The target was a restriction endonuclease domain-containing protein from Alphaproteobacteria: MSDPVLIVEILSPSNAAETWANVWAYTTIPSVREIVVLRTVSIGAELLRRRADGSWPRTPEAIEAGNLVLESIGFQAPLAALYRTTRLAGRSGAAGG

The starting binder was an antibody Fv: VH: QVQLVQSGAELKKPGSSVKVSCKASGYIVASKFMNWVKQAPGQGLEWIGRIYAEYGDIHYNQDFKDKATLTVDKSTNTAYMELSSLRSEDTAVYYCARQPFPFIADWGQGTLVTVSS VL: DIQMTQSPSTLSASVGDRVTITCKASENIYNLLSWYQQKPGKAPKLLIYGASSLDTGVPSRFSGSGSGTDFTLTISSLQPDDFATYYCGQSHKTPYTFGQGTKVEVK

The two are predicted to dock like this:
Amino acid sequence: MSDPVLIVEILSPSNAAETWANVWAYTTIPSVREIVVLRTVSIGAELLRRRADGSWPRTPEAIEAGNLVLESIGFQAPLAALYRTTRLAGRSGAAGG
Amino acid sequence: QVQLVQSGAELKKPGSSVKVSCKASGYIVASKFMNWVKQAPGQGLEWIGRIYAEYGDIHYNQDFKDKATLTVDKSTNTAYMELSSLRSEDTAVYYCARQPFPFIADWGQGTLVTVSS
Amino acid sequence: DIQMTQSPSTLSASVGDRVTITCKASENIYNLLSWYQQKPGKAPKLLIYGASSLDTGVPSRFSGSGSGTDFTLTISSLQPDDFATYYCGQSHKTPYTFGQGTKVEVK
Repeated sequence: MSDPVLIVEILSPSNAAETWANVWAYTTIPSVREIVVLRTVSIGAELLRRRADGSWPRTPEAIEAGNLVLESIGFQAPLAALYRTTRLAGRSGAAGG
Repeated sequence: QVQLVQSGAELKKPGSSVKVSCKASGYIVASKFMNWVKQAPGQGLEWIGRIYAEYGDIHYNQDFKDKATLTVDKSTNTAYMELSSLRSEDTAVYYCARQPFPFIADWGQGTLVTVSS
Repeated sequence: DIQMTQSPSTLSASVGDRVTITCKASENIYNLLSWYQQKPGKAPKLLIYGASSLDTGVPSRFSGSGSGTDFTLTISSLQPDDFATYYCGQSHKTPYTFGQGTKVEVK
């Protein structure tokens, strides 16, 4: 049985609401420190970080430009780099929007 | 700070329609689910449906799928609910409510729709 | 559809009392449960999300517990501002559903 510290989800137009309910279910996994949900209709991420007291916020942090920072695994990169091989990579604007 | 301001009370005749607005400030309305909830006089809360306009995700409670139509105008940052073929049973306070994650969190002040002959 | 059953429907209490309201889901909703407070003529106000997390600005006398199908809202020492109707709501599956409400009124 693995003990993930980070969960990555892809937000799909066909099941967006179910994705968000499932993401909240991941907050019950004791090892999870961060959950990131990547948008598919635009460049952007929704980030949840577990608080020091073990609770989770009710509102994800929206990251639409600049760097994605995933503290749980020591990762930092421009958000646009995650979309480099996608149809969104050629779009103008901040971080691909 | 998130704020949802709904349009004013409506007095309608049976068979007509009404369009209730919900103007959002403090966030982009299309970027999160917007829910609509009915509260008939002296009654509890009944979910009508939700819209996630950025993703084209619109879901209705089966009881309202032929009654309510949900839309978003991105240029005015306003969500709308239209109720058609109004009957006396549609008399209620209608709320818009923002769902930034899996929990309905921020509520508009409500719009009283009264349907009488 | 997931049915949410609150009890009691009405509760008479005095300032200082410990108040307990229960909510039962007809199937497992994990911790996808919220508690709302509503006063006459006002919109519902979120008190607790995720079964047990207090929303910002909610007094610490409010607490929530439970998971799965059985949930509890507790007010440890009732204050005058707490006389209101309380609803639980689930957001596990559409259609989202609410309990029928619990009116907490002056004894």

The site centered on a helical stretch of the target carrying A16, A17, W20 and W24. CDR-H3 and the light chain gathered around W24 and the loop residue R58, CDR-H2 covered a patch around L11, P13 and V41, and CDR-H1 reached E46.

Binder residues carry H: or L: for the heavy or light chain and are numbered sequentially along each, while target residues have no prefix. All structures and effects here came from computational prediction, and none was measured. Each mutant was built on and compared with the baseline, the best design up to that point.

The first mutant combined L:L32M in CDR-L1 with L:D55Y in CDR-L2. The leucine had rested against W24, and the aspartate had formed a salt bridge with R58. In the prediction, this mutant looked like a large step backward. It could not be placed on the target with confidence, so its contacts were unknown. Losing the charge pair was a plausible cause, though the mutations were not separated.

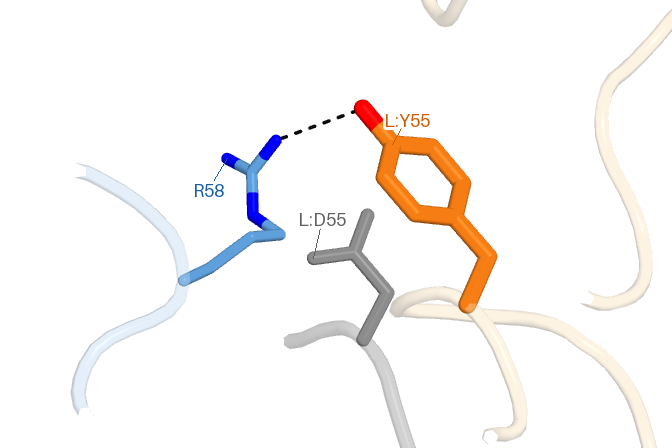
L:D55Y beside target R58, with the old side chain in gray, the new one in orange and the target in blue. Each close-up shows one of several predicted models, with close polar atoms joined by dashes; some don't hold up in repeat predictions, and the text doesn't count them.

H:A53E changed a CDR-H2 alanine that had no consistent contact with the target. Its predicted effect was to leave binding about as it was. The glutamate found no partner either, and neighboring H:E54 lost its hydrogen bond to S42, apparently at little cost.

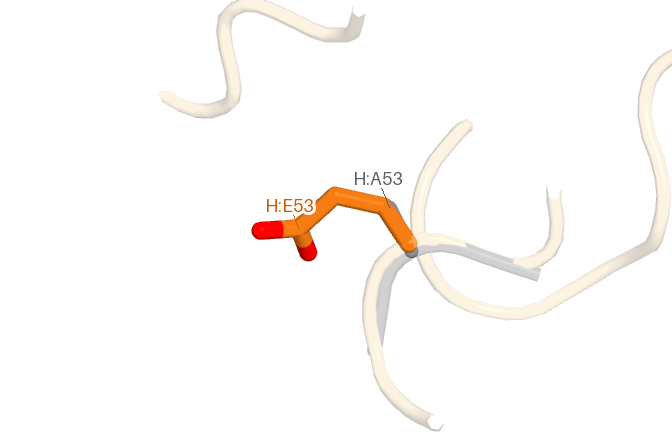
H:A53E, with no target residue near enough to be drawn.

H:Y52V and L:Y49K replaced a CDR-H2 tyrosine lying against L11 and A16 and a framework tyrosine that touched W24, P57 and R58 and hydrogen-bonded to the W56 backbone. The modelled association deteriorated sharply, and no reliable binding arrangement emerged. Lost aromatic surface or a positive charge beside R58 could have been responsible.

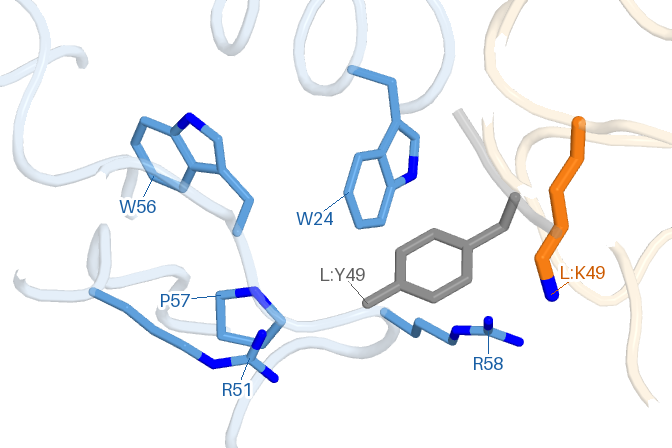
L:Y49K with target W24, R51, W56, P57 and R58.

L:Y49I changed the same framework tyrosine, this time alongside H:R50W in CDR-H2, where the arginine had only grazed A17. Predicted affinity showed no real departure from the baseline. The isoleucine kept W24 and R58 but gave up P57 and the backbone bond, while the tryptophan settled on A17 and H:P102 gained W20 and A21. Either the tyrosine was dispensable or the new packing made up for it.

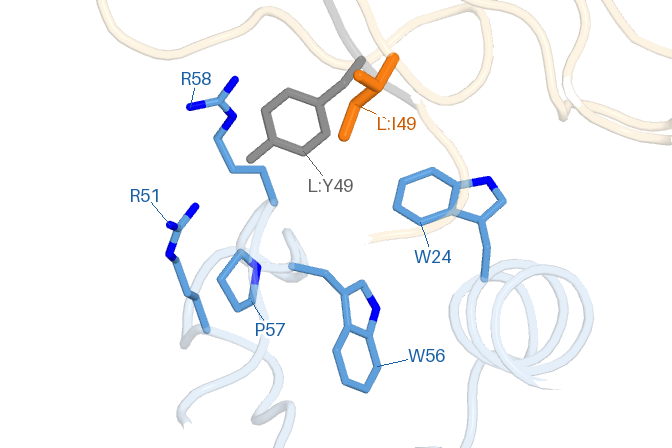
L:Y49I with target W24, R51, W56, P57 and R58.

H:Y55I in CDR-H2 came with H:F103M in CDR-H3. The tyrosine had covered L11, S12, P13 and V41 and bonded to the T40 backbone, and the phenylalanine had leaned on W24. The pair weakened predicted binding. The modelled complex was too uncertain to show which lost ring mattered.

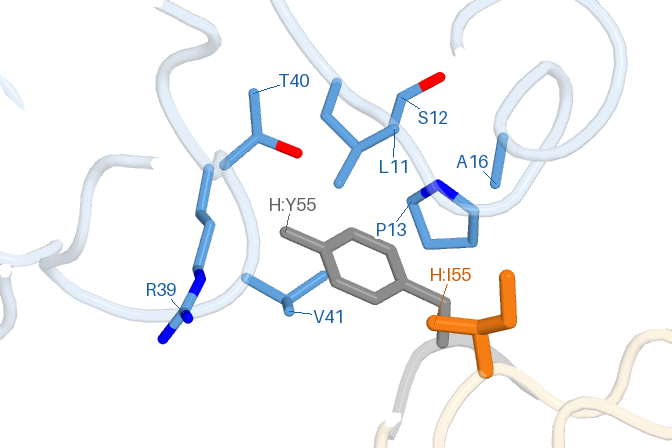
H:Y55I at the target patch around L11, P13, T40 and V41.

H:D106L removed a CDR-H3 aspartate that had been salt-bridged to R58. The binder's computed hold on the target was essentially unchanged. The leucine made no lasting contact, and the bond from H:E54 to S42 dropped out. This bridge seemed expendable, perhaps because L:D55 still offered R58 a negative charge.

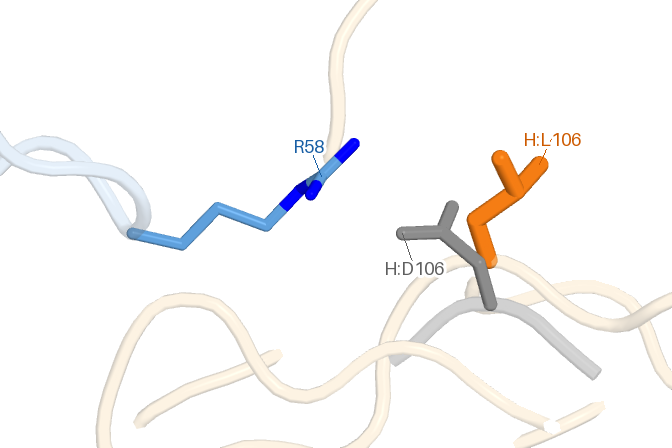
H:D106L beside target R58.

H:S31H put a histidine in CDR-H1, where the serine had made no steady contact. This mutant looked like a large improvement in predicted binding and became the baseline. The histidine lay against R39 and hydrogen-bonded to R39 and E64, while L:D55 lost its packing against R58 but kept the salt bridge. The longer side chain, able to both donate and accept hydrogen bonds, probably reached polar partners that serine could not.

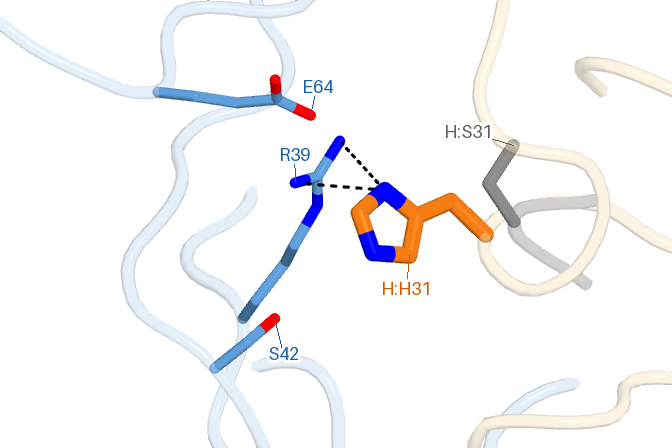
H:S31H with target R39, S42 and E64.

H:Y55T and H:D57N, both in CDR-H2, replaced the tyrosine over the L11 patch and an aspartate that had brushed A17. Their computed effect was to weaken binding. The threonine retained only P13, which the asparagine scarcely reached. H:F101 gained P60, but H:Y52 lost a hydrogen bond to W20. A short, branched threonine may have left too much of the patch uncovered.

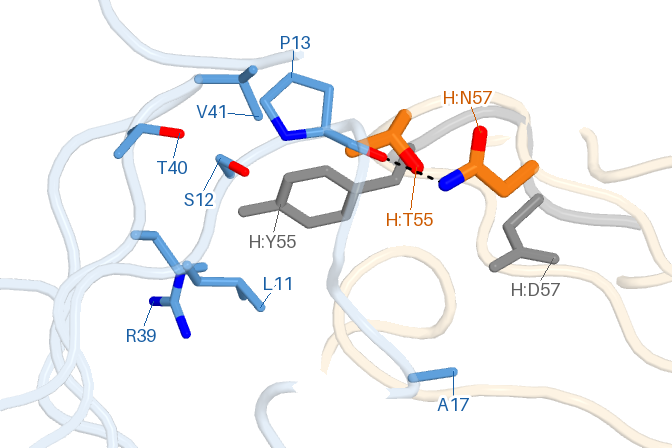
H:Y55T and H:D57N with target residues including L11, P13, A17 and V41.

H:D57L changed that aspartate near A17 again, together with L:Y30N at a CDR-L1 tyrosine with no regular target contact. The predicted association improved, and both mutations were carried forward. The leucine packed against A16 and A17, H:F33 lost A17, and the asparagine made no steady contact. A nonpolar side chain likely suited the alanine methyl groups better than a carboxylate had, although neither mutation was tested alone.

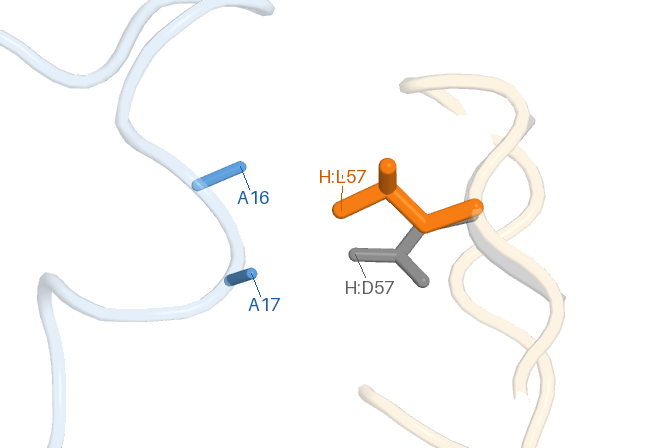
H:D57L with target A16 and A17.

H:K32Y was paired with H:F101N. The CDR-H1 lysine had formed a salt bridge with E46, and the CDR-H3 phenylalanine had nestled among W20, V23, W24, L48 and R58. Expected affinity fell far below the baseline. The tyrosine only skimmed E46 and P60, and the asparagine traded all of the ring's packing for a hydrogen bond to the R58 backbone. H:L57 also came away from its alanines. Both the emptied hydrophobic pocket and the lost charge pair could have contributed.

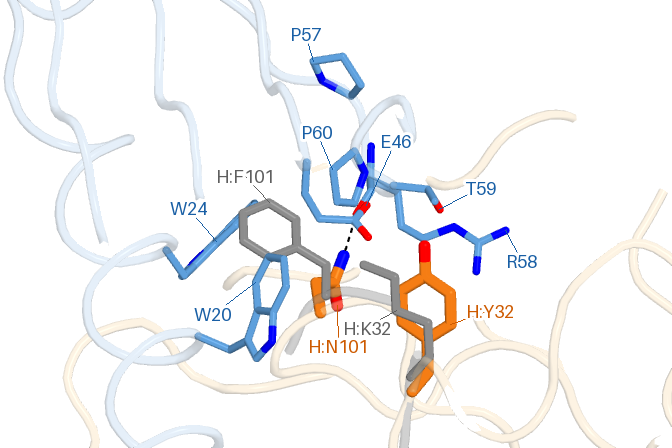
H:F101N and H:K32Y with target residues including W20, W24, E46 and R58.

H:I28Y altered a CDR-H1 isoleucine at the fringe of E64, and H:Y55H altered the tyrosine then covering L11, S12, P13, A16 and V41. Together they had no appreciable effect on predicted binding. The new tyrosine touched G96, and the histidine kept L11, P13 and V41 while bonding to the backbone of S12 and P13. H:H31 exchanged its E64 bond for one to S42, and H:Y52 lost its bond to W20. Gains and losses may have cancelled.

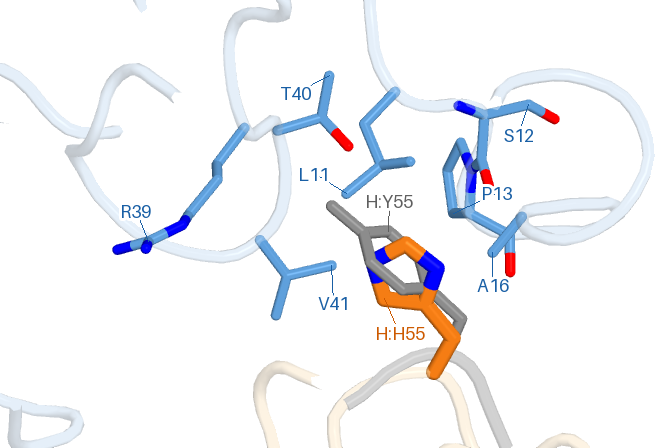
H:Y55H with target residues including L11, S12, P13 and V41.

H:Y55W enlarged the ring on that patch, while L:D55Q neutralized the light-chain aspartate paired with R58. The modelled hold on the target loosened greatly, leaving no trustworthy structure to inspect. As in the first mutant, a large loss accompanied removal of L:D55, which hinted that its charge mattered, but the bulky tryptophan was also a suspect.

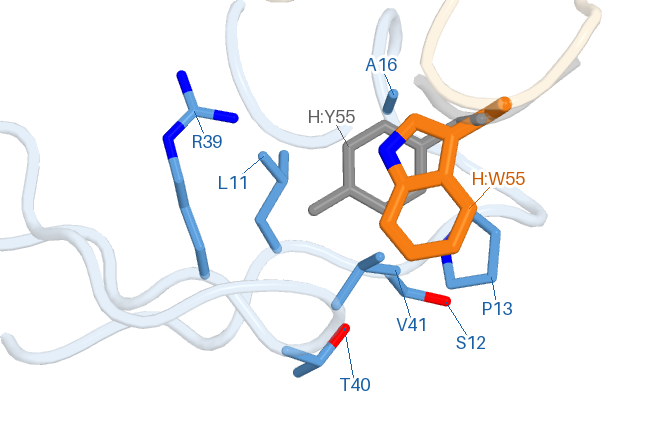
H:Y55W with target residues including L11, P13, A16 and V41.

H:Y55Q, made alone, replaced the tyrosine over the L11 patch with a flexible amide. Computationally, this mutant looked like a wash, and it was not kept. The glutamine held on to L11 and A16 and let go of S12, P13 and V41, suggesting that the position did not need an aromatic ring.

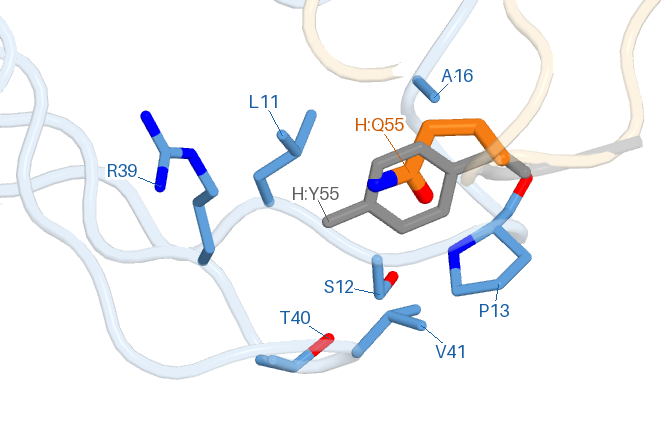
H:Y55Q with target residues including L11, S12, P13, A16 and V41.

H:K32Y and H:A53E replaced the lysine bridged to E46 and the CDR-H2 alanine that had no steady partner. What they did to predicted binding was weaken it. The tyrosine packed against E46 and hydrogen-bonded to it, and the glutamate stayed free. H:E54 gained a salt bridge to R39, while H:Y52 lost its W20 bond. A neutral hydrogen bond may have been a poor substitute for the charge pair at E46.

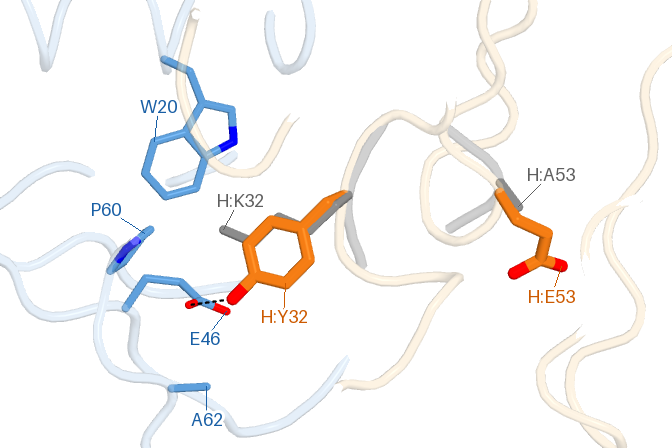
H:K32Y and H:A53E with target W20, E46, P60 and A62.

H:Y55W and H:F103Q changed the tyrosine on the L11 patch and the phenylalanine against W24. The computed association deteriorated severely. The tryptophan covered much of the patch but missed V41, and the glutamine hardly reached W24. The bonds from H:H31 to E64 and from H:Y52 to W20 also disappeared. Poorer cover of W24, displacement by the larger ring, or both might explain the result.

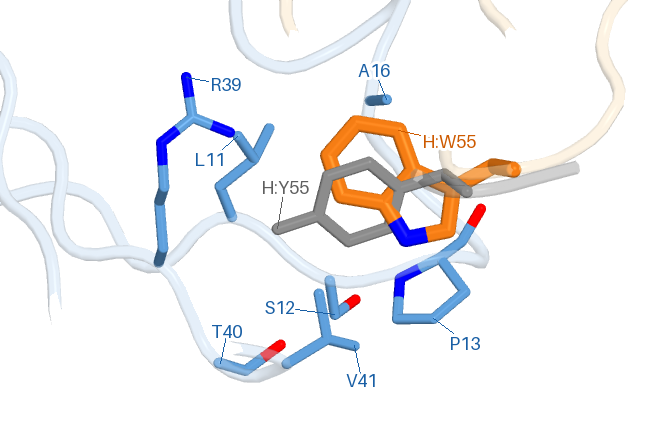
H:Y55W with target residues including L11, S12, P13 and A16.

H:K32Y by itself removed the lysine's salt bridge to E46. Predicted affinity declined from the baseline. The tyrosine again touched and hydrogen-bonded to E46, and H:E54 again paired with R39, but H:H31 lost its bond to R39 and H:Y52 its bond to W20. This mutation was thus enough to cause a loss without H:A53E, probably because E46 favored a positive partner and the ring unsettled nearby contacts.

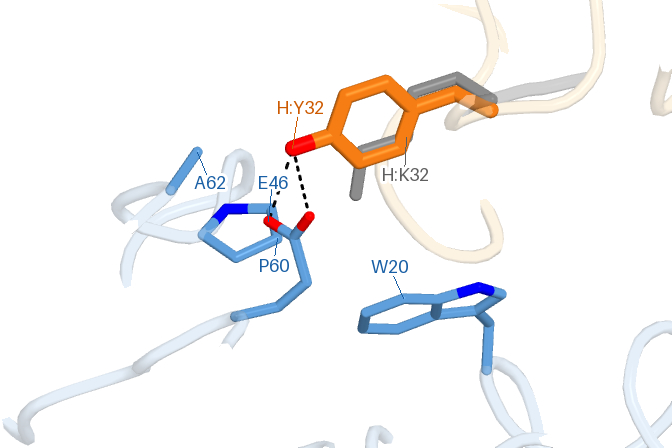
H:K32Y with target W20, E46, P60 and A62.

H:F101G and H:P102I changed adjacent CDR-H3 residues: the phenylalanine among W20, V23, W24, L48 and R58, and the proline against W20 and W24. They greatly weakened modelled binding. The isoleucine kept the proline's partners and added A21, but the glycine made only glancing contact with W20 and R58. The vacated pocket was the likeliest cause, though a more flexible loop could have added to the cost.

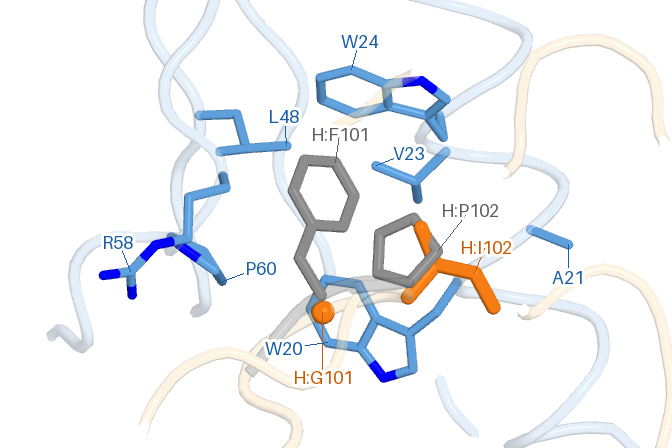
H:F101G and H:P102I with target residues including W20, V23, W24, L48 and R58.

H:Y55Q was combined with L:L32I, changing the tyrosine over the L11 patch and the CDR-L1 leucine against W24. The predicted hold on the target tightened, and both mutations were kept. The glutamine again touched L11 and A16, while the isoleucine reached A21 as well as W24. Because H:Y55Q alone had been neutral on the same baseline, the gain pointed to L:L32I, at least in this pairing. Its different branching may have fitted the helix more closely.

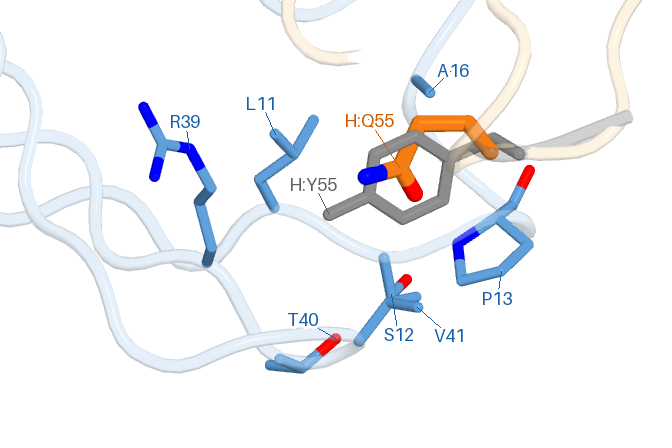
H:Y55Q at the target patch around L11, P13, A16 and V41.

That mutant was the best design overall. It carried H:S31H, H:Y55Q, H:D57L, L:Y30N and L:L32I, had a confidently modelled interface, and was predicted to bind far better than the starting Fv.

Its sequence was: VH: QVQLVQSGAELKKPGSSVKVSCKASGYIVAHKFMNWVKQAPGQGLEWIGRIYAEQGLIHYNQDFKDKATLTVDKSTNTAYMELSSLRSEDTAVYYCARQPFPFIADWGQGTLVTVSS VL: DIQMTQSPSTLSASVGDRVTITCKASENINNILSWYQQKPGKAPKLLIYGASSLDTGVPSRFSGSGSGTDFTLTISSLQPDDFATYYCGQSHKTPYTFGQGTKVEVK

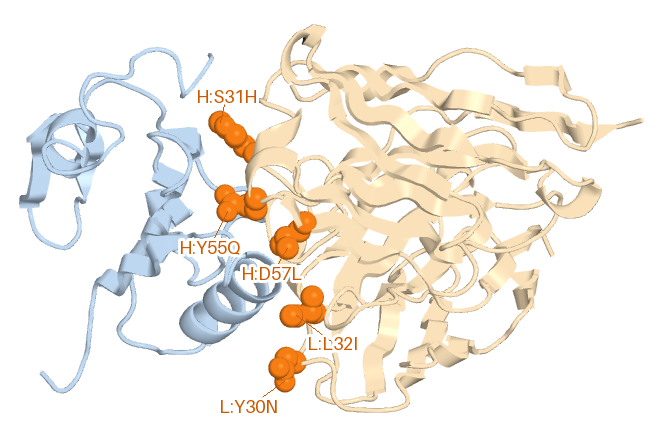
The final complex, with the target in pale blue, the binder in pale orange and the side chains that differ from the start as orange spheres.

Overall, the predictions favored nonpolar cover along the target helix. That meant an aromatic ring at H:F101 among W20, V23, W24 and L48, with H:P102 and H:F103 against W24, a branched aliphatic at L:I32 spanning A21 and W24, and probably H:L57 over A16 and A17. Around this core they favored matched polar partners: histidine at H:31 for R39 and E64, and lysine at H:32 for E46. H:Y52 bonded to W20 and L:Y49 lay along P57 and R58, while an acid for R58 appeared more important at L:55 than at H:106, though L:D55 was never changed alone. H:55 accepted tyrosine, histidine or glutamine, all of which reached L11.

The predictions argued directly against tyrosine at H:32. On the less certain evidence of paired mutations, they also disfavored small or polar residues at H:101, loss of the ring at H:52 or H:103, lysine at L:49, a neutral residue at L:55, and threonine, isoleucine or tryptophan at H:55.